# A minibinder for an Arenibacter YdhG-like protein

The binder covers a face of β-strands and neighbouring loops on a YdhG-like domain-containing protein from Arenibacter. This surface mixes aromatic and aliphatic side chains with charged ones, many of them basic.

Target sequence, possibly one domain of the protein: MELAGIQSGLQAILKAHVPPLRIRMHDASVMEFCGAKAALKGEGSAGGYYFASIVPKSKEVRLYFFPMDTHGQEFQRISASLRNCLKGKSCFRFKKWDAKLEKDIKAMVGKGVKLYQKANLI

Starting binder, a helical protein of 93 residues: MPKWLKKIEKLFSRKVLKAMSEEEAEKVFDDIRKAVKAAKNEKEQEKAALKIAKKAVKKTEKEIAEGKVDEEEFDAMPIFYHNLNELAKELQQ

All structures and outcomes here come from computation, with no experimental measurement. Each design is made from and compared with the baseline, the best design up to that point, and its edits carry forward only if it replaces that baseline.

## The binder's acidic loop and the start of helix 5

If E73M+D75N were made, binding would probably be severely compromised. In the binder's loop, Glu73 forms salt bridges with target Arg62 and Arg93, and Asp75 pairs with target Lys57. The neutral replacements only graze the target. Lost charge pairing is a plausible cause, though neither edit is tested alone.

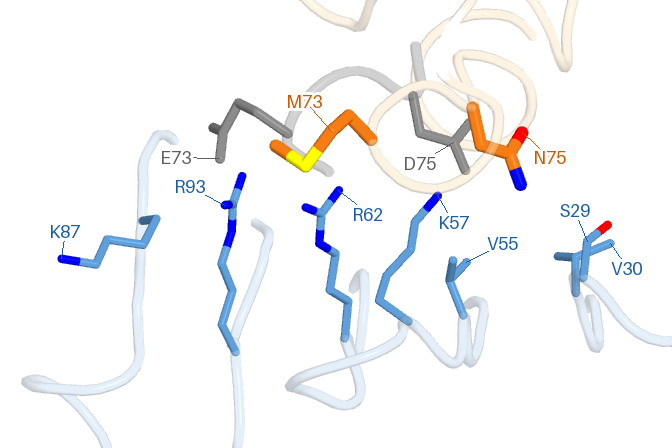
D75N+E73M near target Lys57, Arg62 and Arg93, with old side chains gray, new ones orange and target residues blue. These views use one predicted model apiece and draw its polar contacts as dashes; the text counts only contacts that most of the models share.

If E73P+P78I is made, the binder is predicted to bind far worse. In the baseline, binder Glu73 also hydrogen-bonds through its backbone to target Arg62, and Pro78 in helix 5 rests against target Tyr64. The variant cannot be placed reliably, so its contacts are unknown. Adding one proline and removing another may distort the passage from loop to helix.

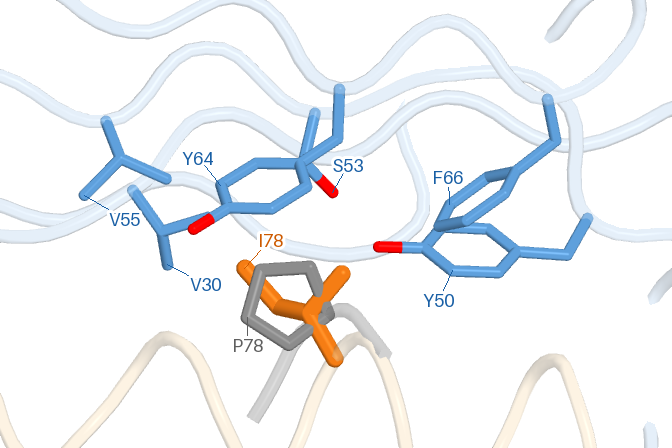
P78I among target Tyr50, Val55, Tyr64 and Phe66.

If E71F+P78D+I79R is made, binding is likely to be much poorer. Binder Glu71 only brushes target Lys57, whereas Pro78 and Ile79 lie against target Tyr64. No dependable bound structure emerges, perhaps because charged groups replace nonpolar ones beside that ring.

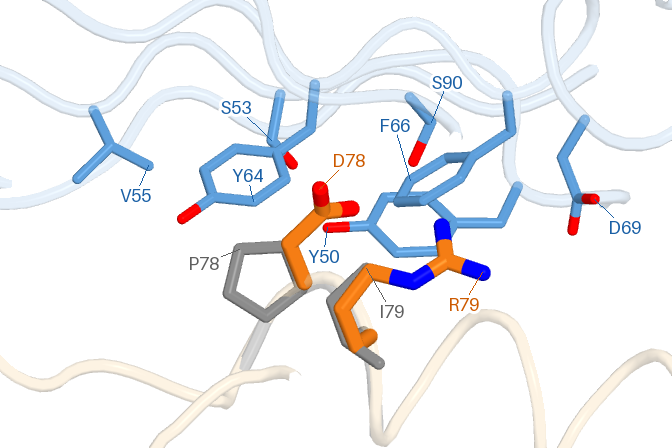
P78D+I79R laid onto the baseline pose, near target Tyr50, Tyr64 and Phe66.

## Helices 2 and 3 and the surface around target Tyr64

For K18P+E26Q+K89R, the takeaway is that predicted binding deteriorates sharply. All three binder positions make only marginal contact beforehand, and the replacements do no better. Nearby, binder Arg14 trades target Asp27 and Ser29 for Glu32. Proline lacks a backbone amide hydrogen and may disturb helix 2, but its effect is not isolated.

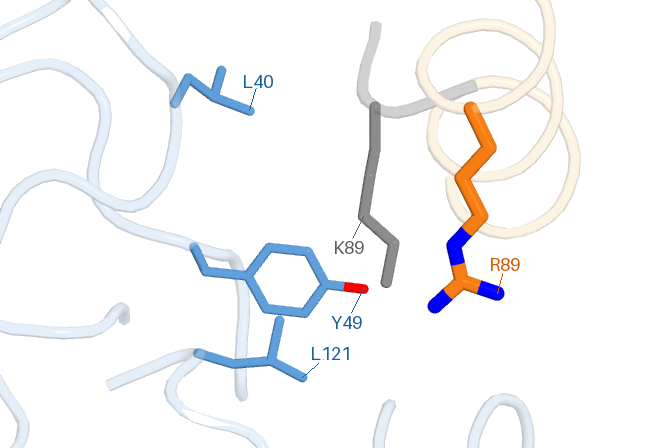
K89R near target Leu40, Tyr49 and Leu121.

When R14I+E22D is applied, binding is expected to strengthen, and this design becomes the baseline. Binder Ile14 gives up the arginine's bonds to target Asp27 and Ser29. In helix 3, the shorter Asp22 keeps the hydrogen bond and packing with target Tyr64 but loses the salt bridges to Arg62 and Arg93. Binder Lys89 gains a hold on target Tyr49, yet with so much lost, the contacts do not readily explain the gain.

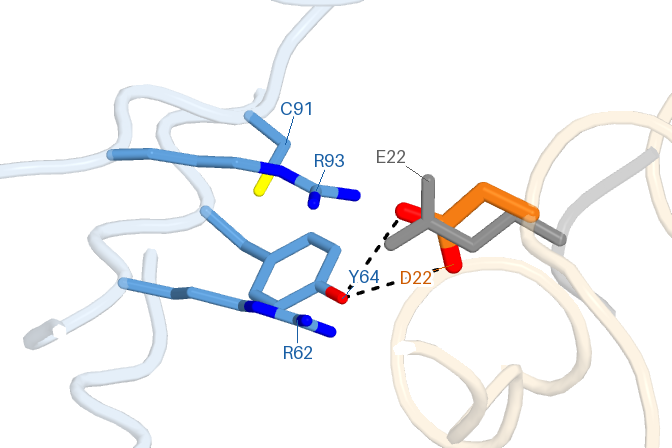
E22D beside target Arg62, Tyr64 and Arg93.

If E23F+E72M+P78F were made, binding would probably suffer greatly. In the baseline, binder Glu23 skims target Lys87, Glu72 hydrogen-bonds to target Ser58, and Pro78 meets target Tyr64. The variant has no trustworthy placement. Phenylalanine may be too bulky for the proline's site, although the other edits could contribute.

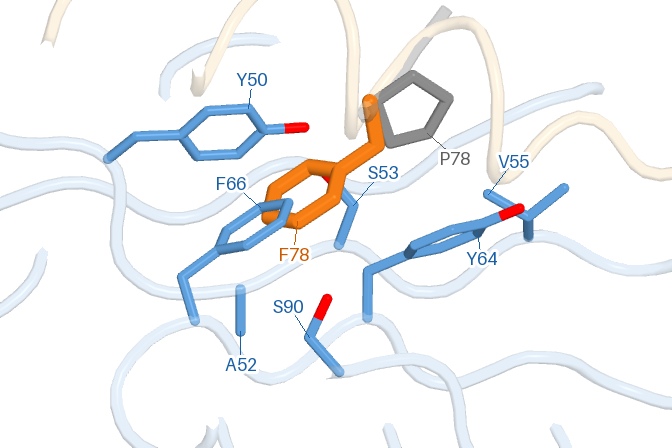
P78F laid onto the baseline pose, among target Tyr50, Ser53, Tyr64 and Phe66.

With D22G+K27A+Q92L, the binder is predicted to bind much worse. Glycine removes the binder side chain that holds target Tyr64, and the binder shifts on the target. Its positions 27 and 92 have little or no contact before or after. Suspicion therefore falls on Gly22, which may also loosen helix 3.

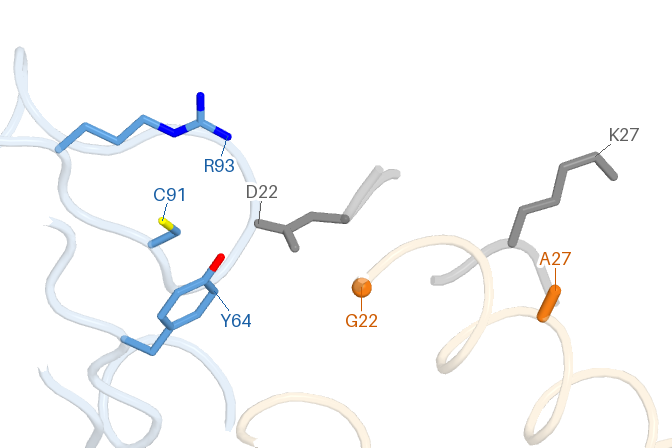
D22G+K27A with target Tyr64, Cys91 and Arg93.

## Target Tyr49 and the binder's loops

If E23Q+E86D is made, binding is likely to be far poorer. Binder Glu86 in helix 5 hydrogen-bonds to target Tyr49, which the shorter aspartate scarcely reaches, and binder Lys89 loses its hydrogen bond to the same tyrosine. Gln23 forfeits only a faint contact with target Lys87, so reach at position 86 seems the likelier issue.

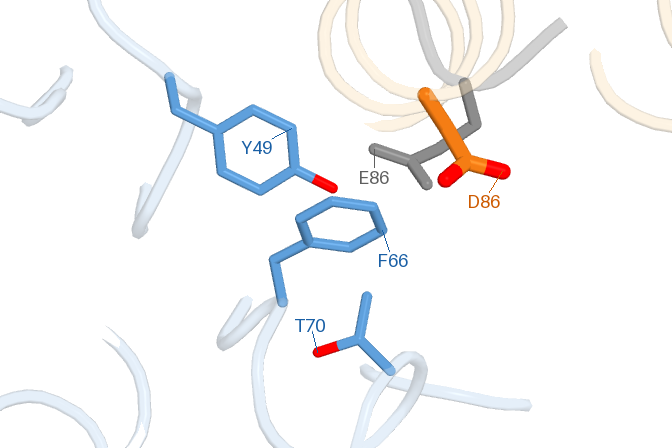
E86D near target Tyr49, Phe66 and Thr70.

The takeaway for M1R+E23M+D75E is that modelled binding deteriorates greatly. Binder Arg1 settles against target Glu43 and Glu75 against target Val55, while Met23 loses a glancing contact with target Lys87. These mostly added contacts do not explain the drop, though a carboxylate beside valine may be costly to strip of water.

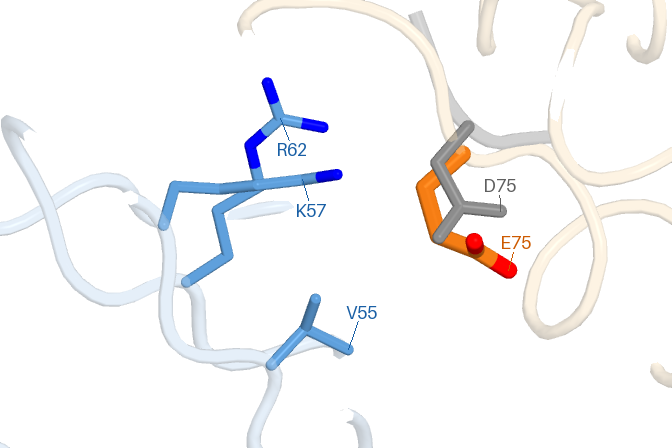
D75E near target Val55, Lys57 and Arg62.

When D30Y+E72S+E73Q is applied, predicted binding stays about the same, and the baseline is retained. Binder Tyr30 makes no lasting contact, and Ser72 loses the hydrogen bond to target Ser58. Gln73 keeps the backbone bond to target Arg62 without the salt bridges to Arg62 and Arg93. Those charge pairs thus appear dispensable in this combination.

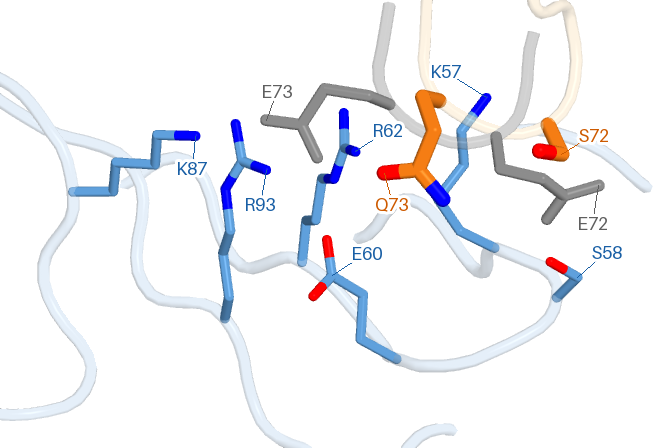
E73Q+E72S near target Ser58, Glu60, Arg62 and Arg93.

## The target strands around Val30 and Val55

If M1G+M77R+I79V were made, binding would probably be improved, and these edits carry forward. Binder Met77 has no stable contact in the baseline, whereas Arg77 hydrogen-bonds to target Ser29 and lies along Val30. The smaller Val79 still meets target Tyr64, and Gly1 remains peripheral. Binder Pro78 and Asn85 also gain contacts, so helix 5 may sit more snugly, though no single edit can be credited.

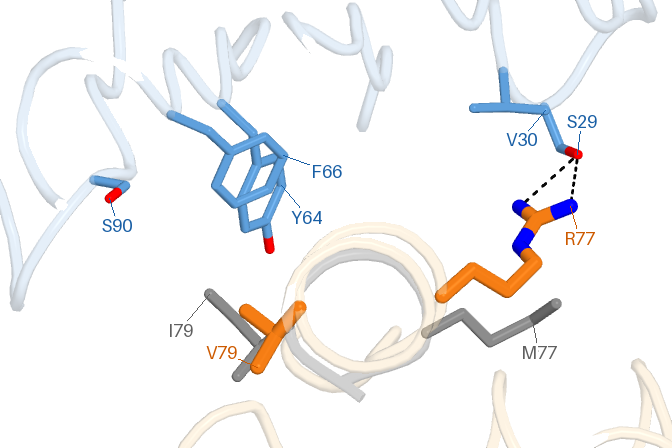
I79V+M77R near target Ser29, Val30, Tyr64 and Phe66.

If K6L+I14R+D75F is made, the binder is predicted to bind better, and this design takes over as the baseline. Where binder Asp75 hardly engages the target, Phe75 covers target Ser29, Val30 and Val55, a largely nonpolar patch suited to a ring. Leu6 in helix 1 newly reaches target Leu40 and Gly42. The restored Arg14 pairs with target Asp27 and leans on Met25, while binder Arg77 moves from target Ser29 and Val30 to Met25. Each edit adds contact, so any could contribute.

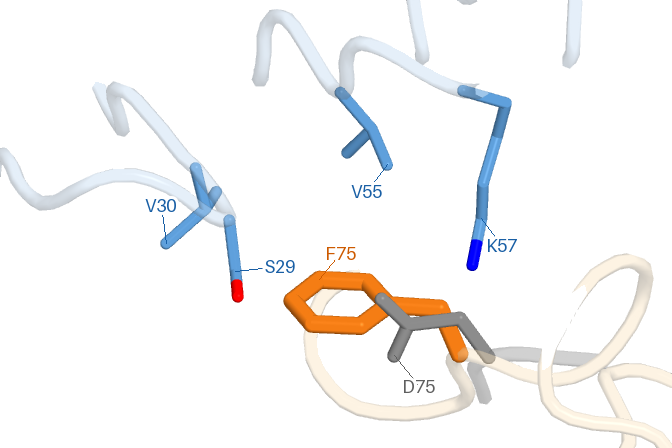
D75F among target Ser29, Val30, Val55 and Lys57.

## Helices 3 and 5 and the acidic loop

With E9A+E26D+K89R, binding is likely to be comparable, and the edits are not kept. Binder Ala9 loses a salt bridge to target Arg24 but also escapes the like charge of target Glu43. The shorter Asp26 loses the bridge to target Lys89. Binder Arg89 preserves packing with target Tyr49 and Leu121 and adds a hydrogen bond to the tyrosine. Gains and losses may cancel.

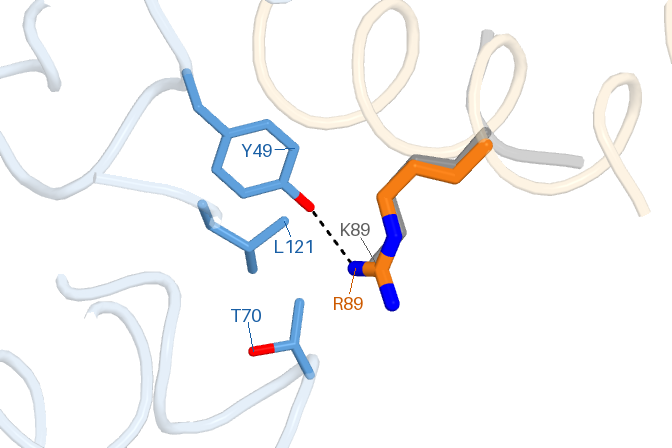
K89R beside target Tyr49, Thr70 and Leu121.

For D22E+E72L+P78I, computed binding deteriorates steeply. In the baseline, binder Pro78 nestles among target Tyr50, Ser53, Tyr64 and Phe66, Glu72 bonds to target Ser58 and Arg62, and Asp22 holds target Tyr64. The variant's position is too uncertain to read contacts from. Branched isoleucine may fit poorly where the compact proline sits.

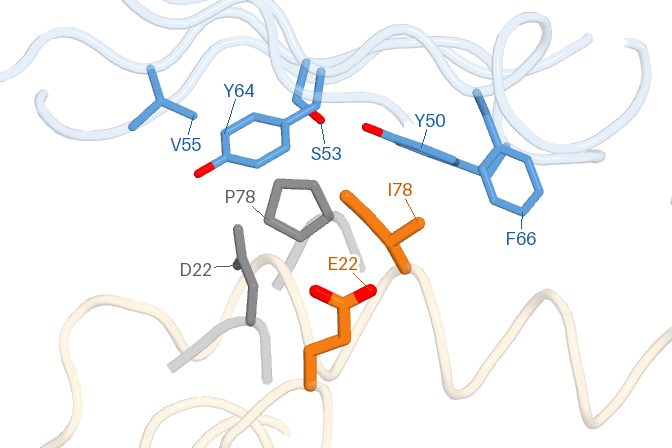
P78I+D22E near target Tyr50, Ser53, Tyr64 and Phe66.

When E73M+Y81R+A88R is applied, binding is expected to weaken. Binder Met73 keeps the backbone bond to target Arg62 but loses salt bridges to Arg62, Lys87 and Arg93. Arg81 still touches target Tyr50 and pairs with Glu32, yet puts positive charge beside target Arg24, where the tyrosine packs in the baseline. Arg88 adds contact with target Leu40 and Glu43. Since the Gln73 design tolerates losing the charge, repulsion at position 81 or methionine's nonpolar character may matter more.

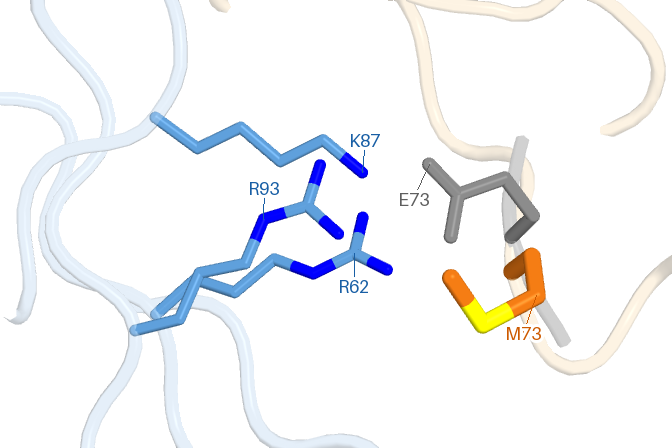
E73M near target Arg62, Lys87 and Arg93.

If D22N+F74I+L84A were made, binding would probably be badly compromised. Binder Asn22 retains the contacts with target Tyr64, and Ile74 retains the backbone bond to target Lys57. Ala84 loses the leucine's packing against target Leu40, and binder Glu26 and Glu73 lose salt bridges to target Lys89 and Arg62, respectively. Reduced packing or the missing charge at position 22 could be responsible.

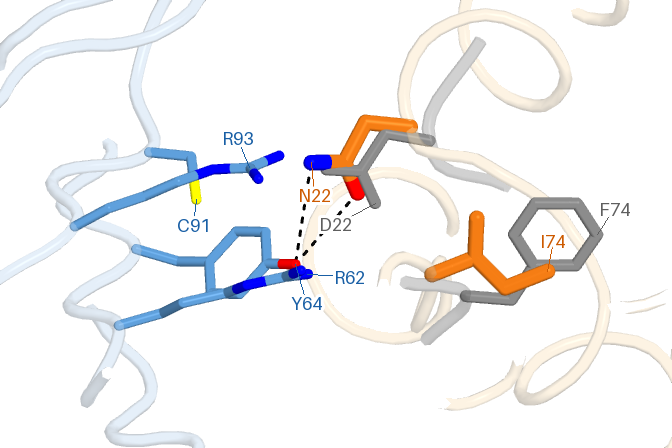
D22N+F74I with target Arg62, Tyr64 and Arg93.

## The whole interface

The best design carries M1G+K6L+E22D+D75F+M77R+I79V relative to the start. It is predicted to bind far better, with a confidently modelled interface.

Final sequence: GPKWLLKIEKLFSRKVLKAMSDEEAEKVFDDIRKAVKAAKNEKEQEKAALKIAKKAVKKTEKEIAEGKVDEEEFFARPVFYHNLNELAKELQQ

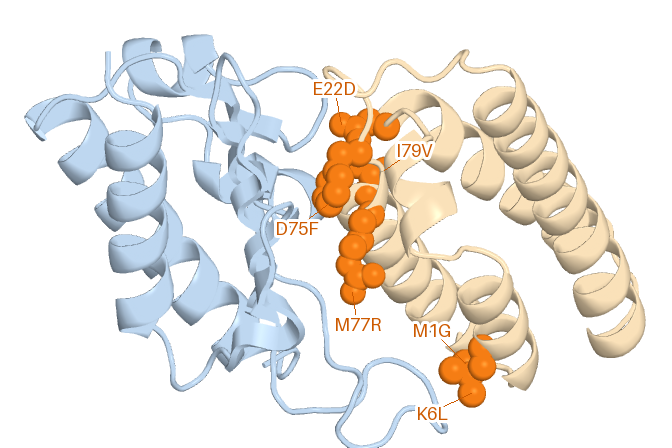
The final complex, with the target pale blue, the binder pale orange and side chains that differ from the start as orange spheres.

The predictions favor compact binder residues around target Tyr64: Asp22, Pro78 and an aliphatic side chain at 79. They also favor nonpolar cover, from Phe75 over target Val30 and Val55 and from Leu6 and Leu84 on target Leu40. Long polar side chains complete the interface, with Arg14 at target Asp27, Arg77 at target Met25 and Glu32, and Glu86 and a basic residue at 89 reaching target Tyr49. Binder position 73 accepts glutamate or glutamine, both keeping the backbone bond to target Arg62.

Because the edits come in groups, the warnings are inferences. The most consistent is against replacing binder Pro78, since every such design lacks a reliable placement. The predictions also disfavor designs with proline in helix 2, glycine or asparagine at 22, methionine at 73, arginine at 81, or shortened side chains at 84 and 86.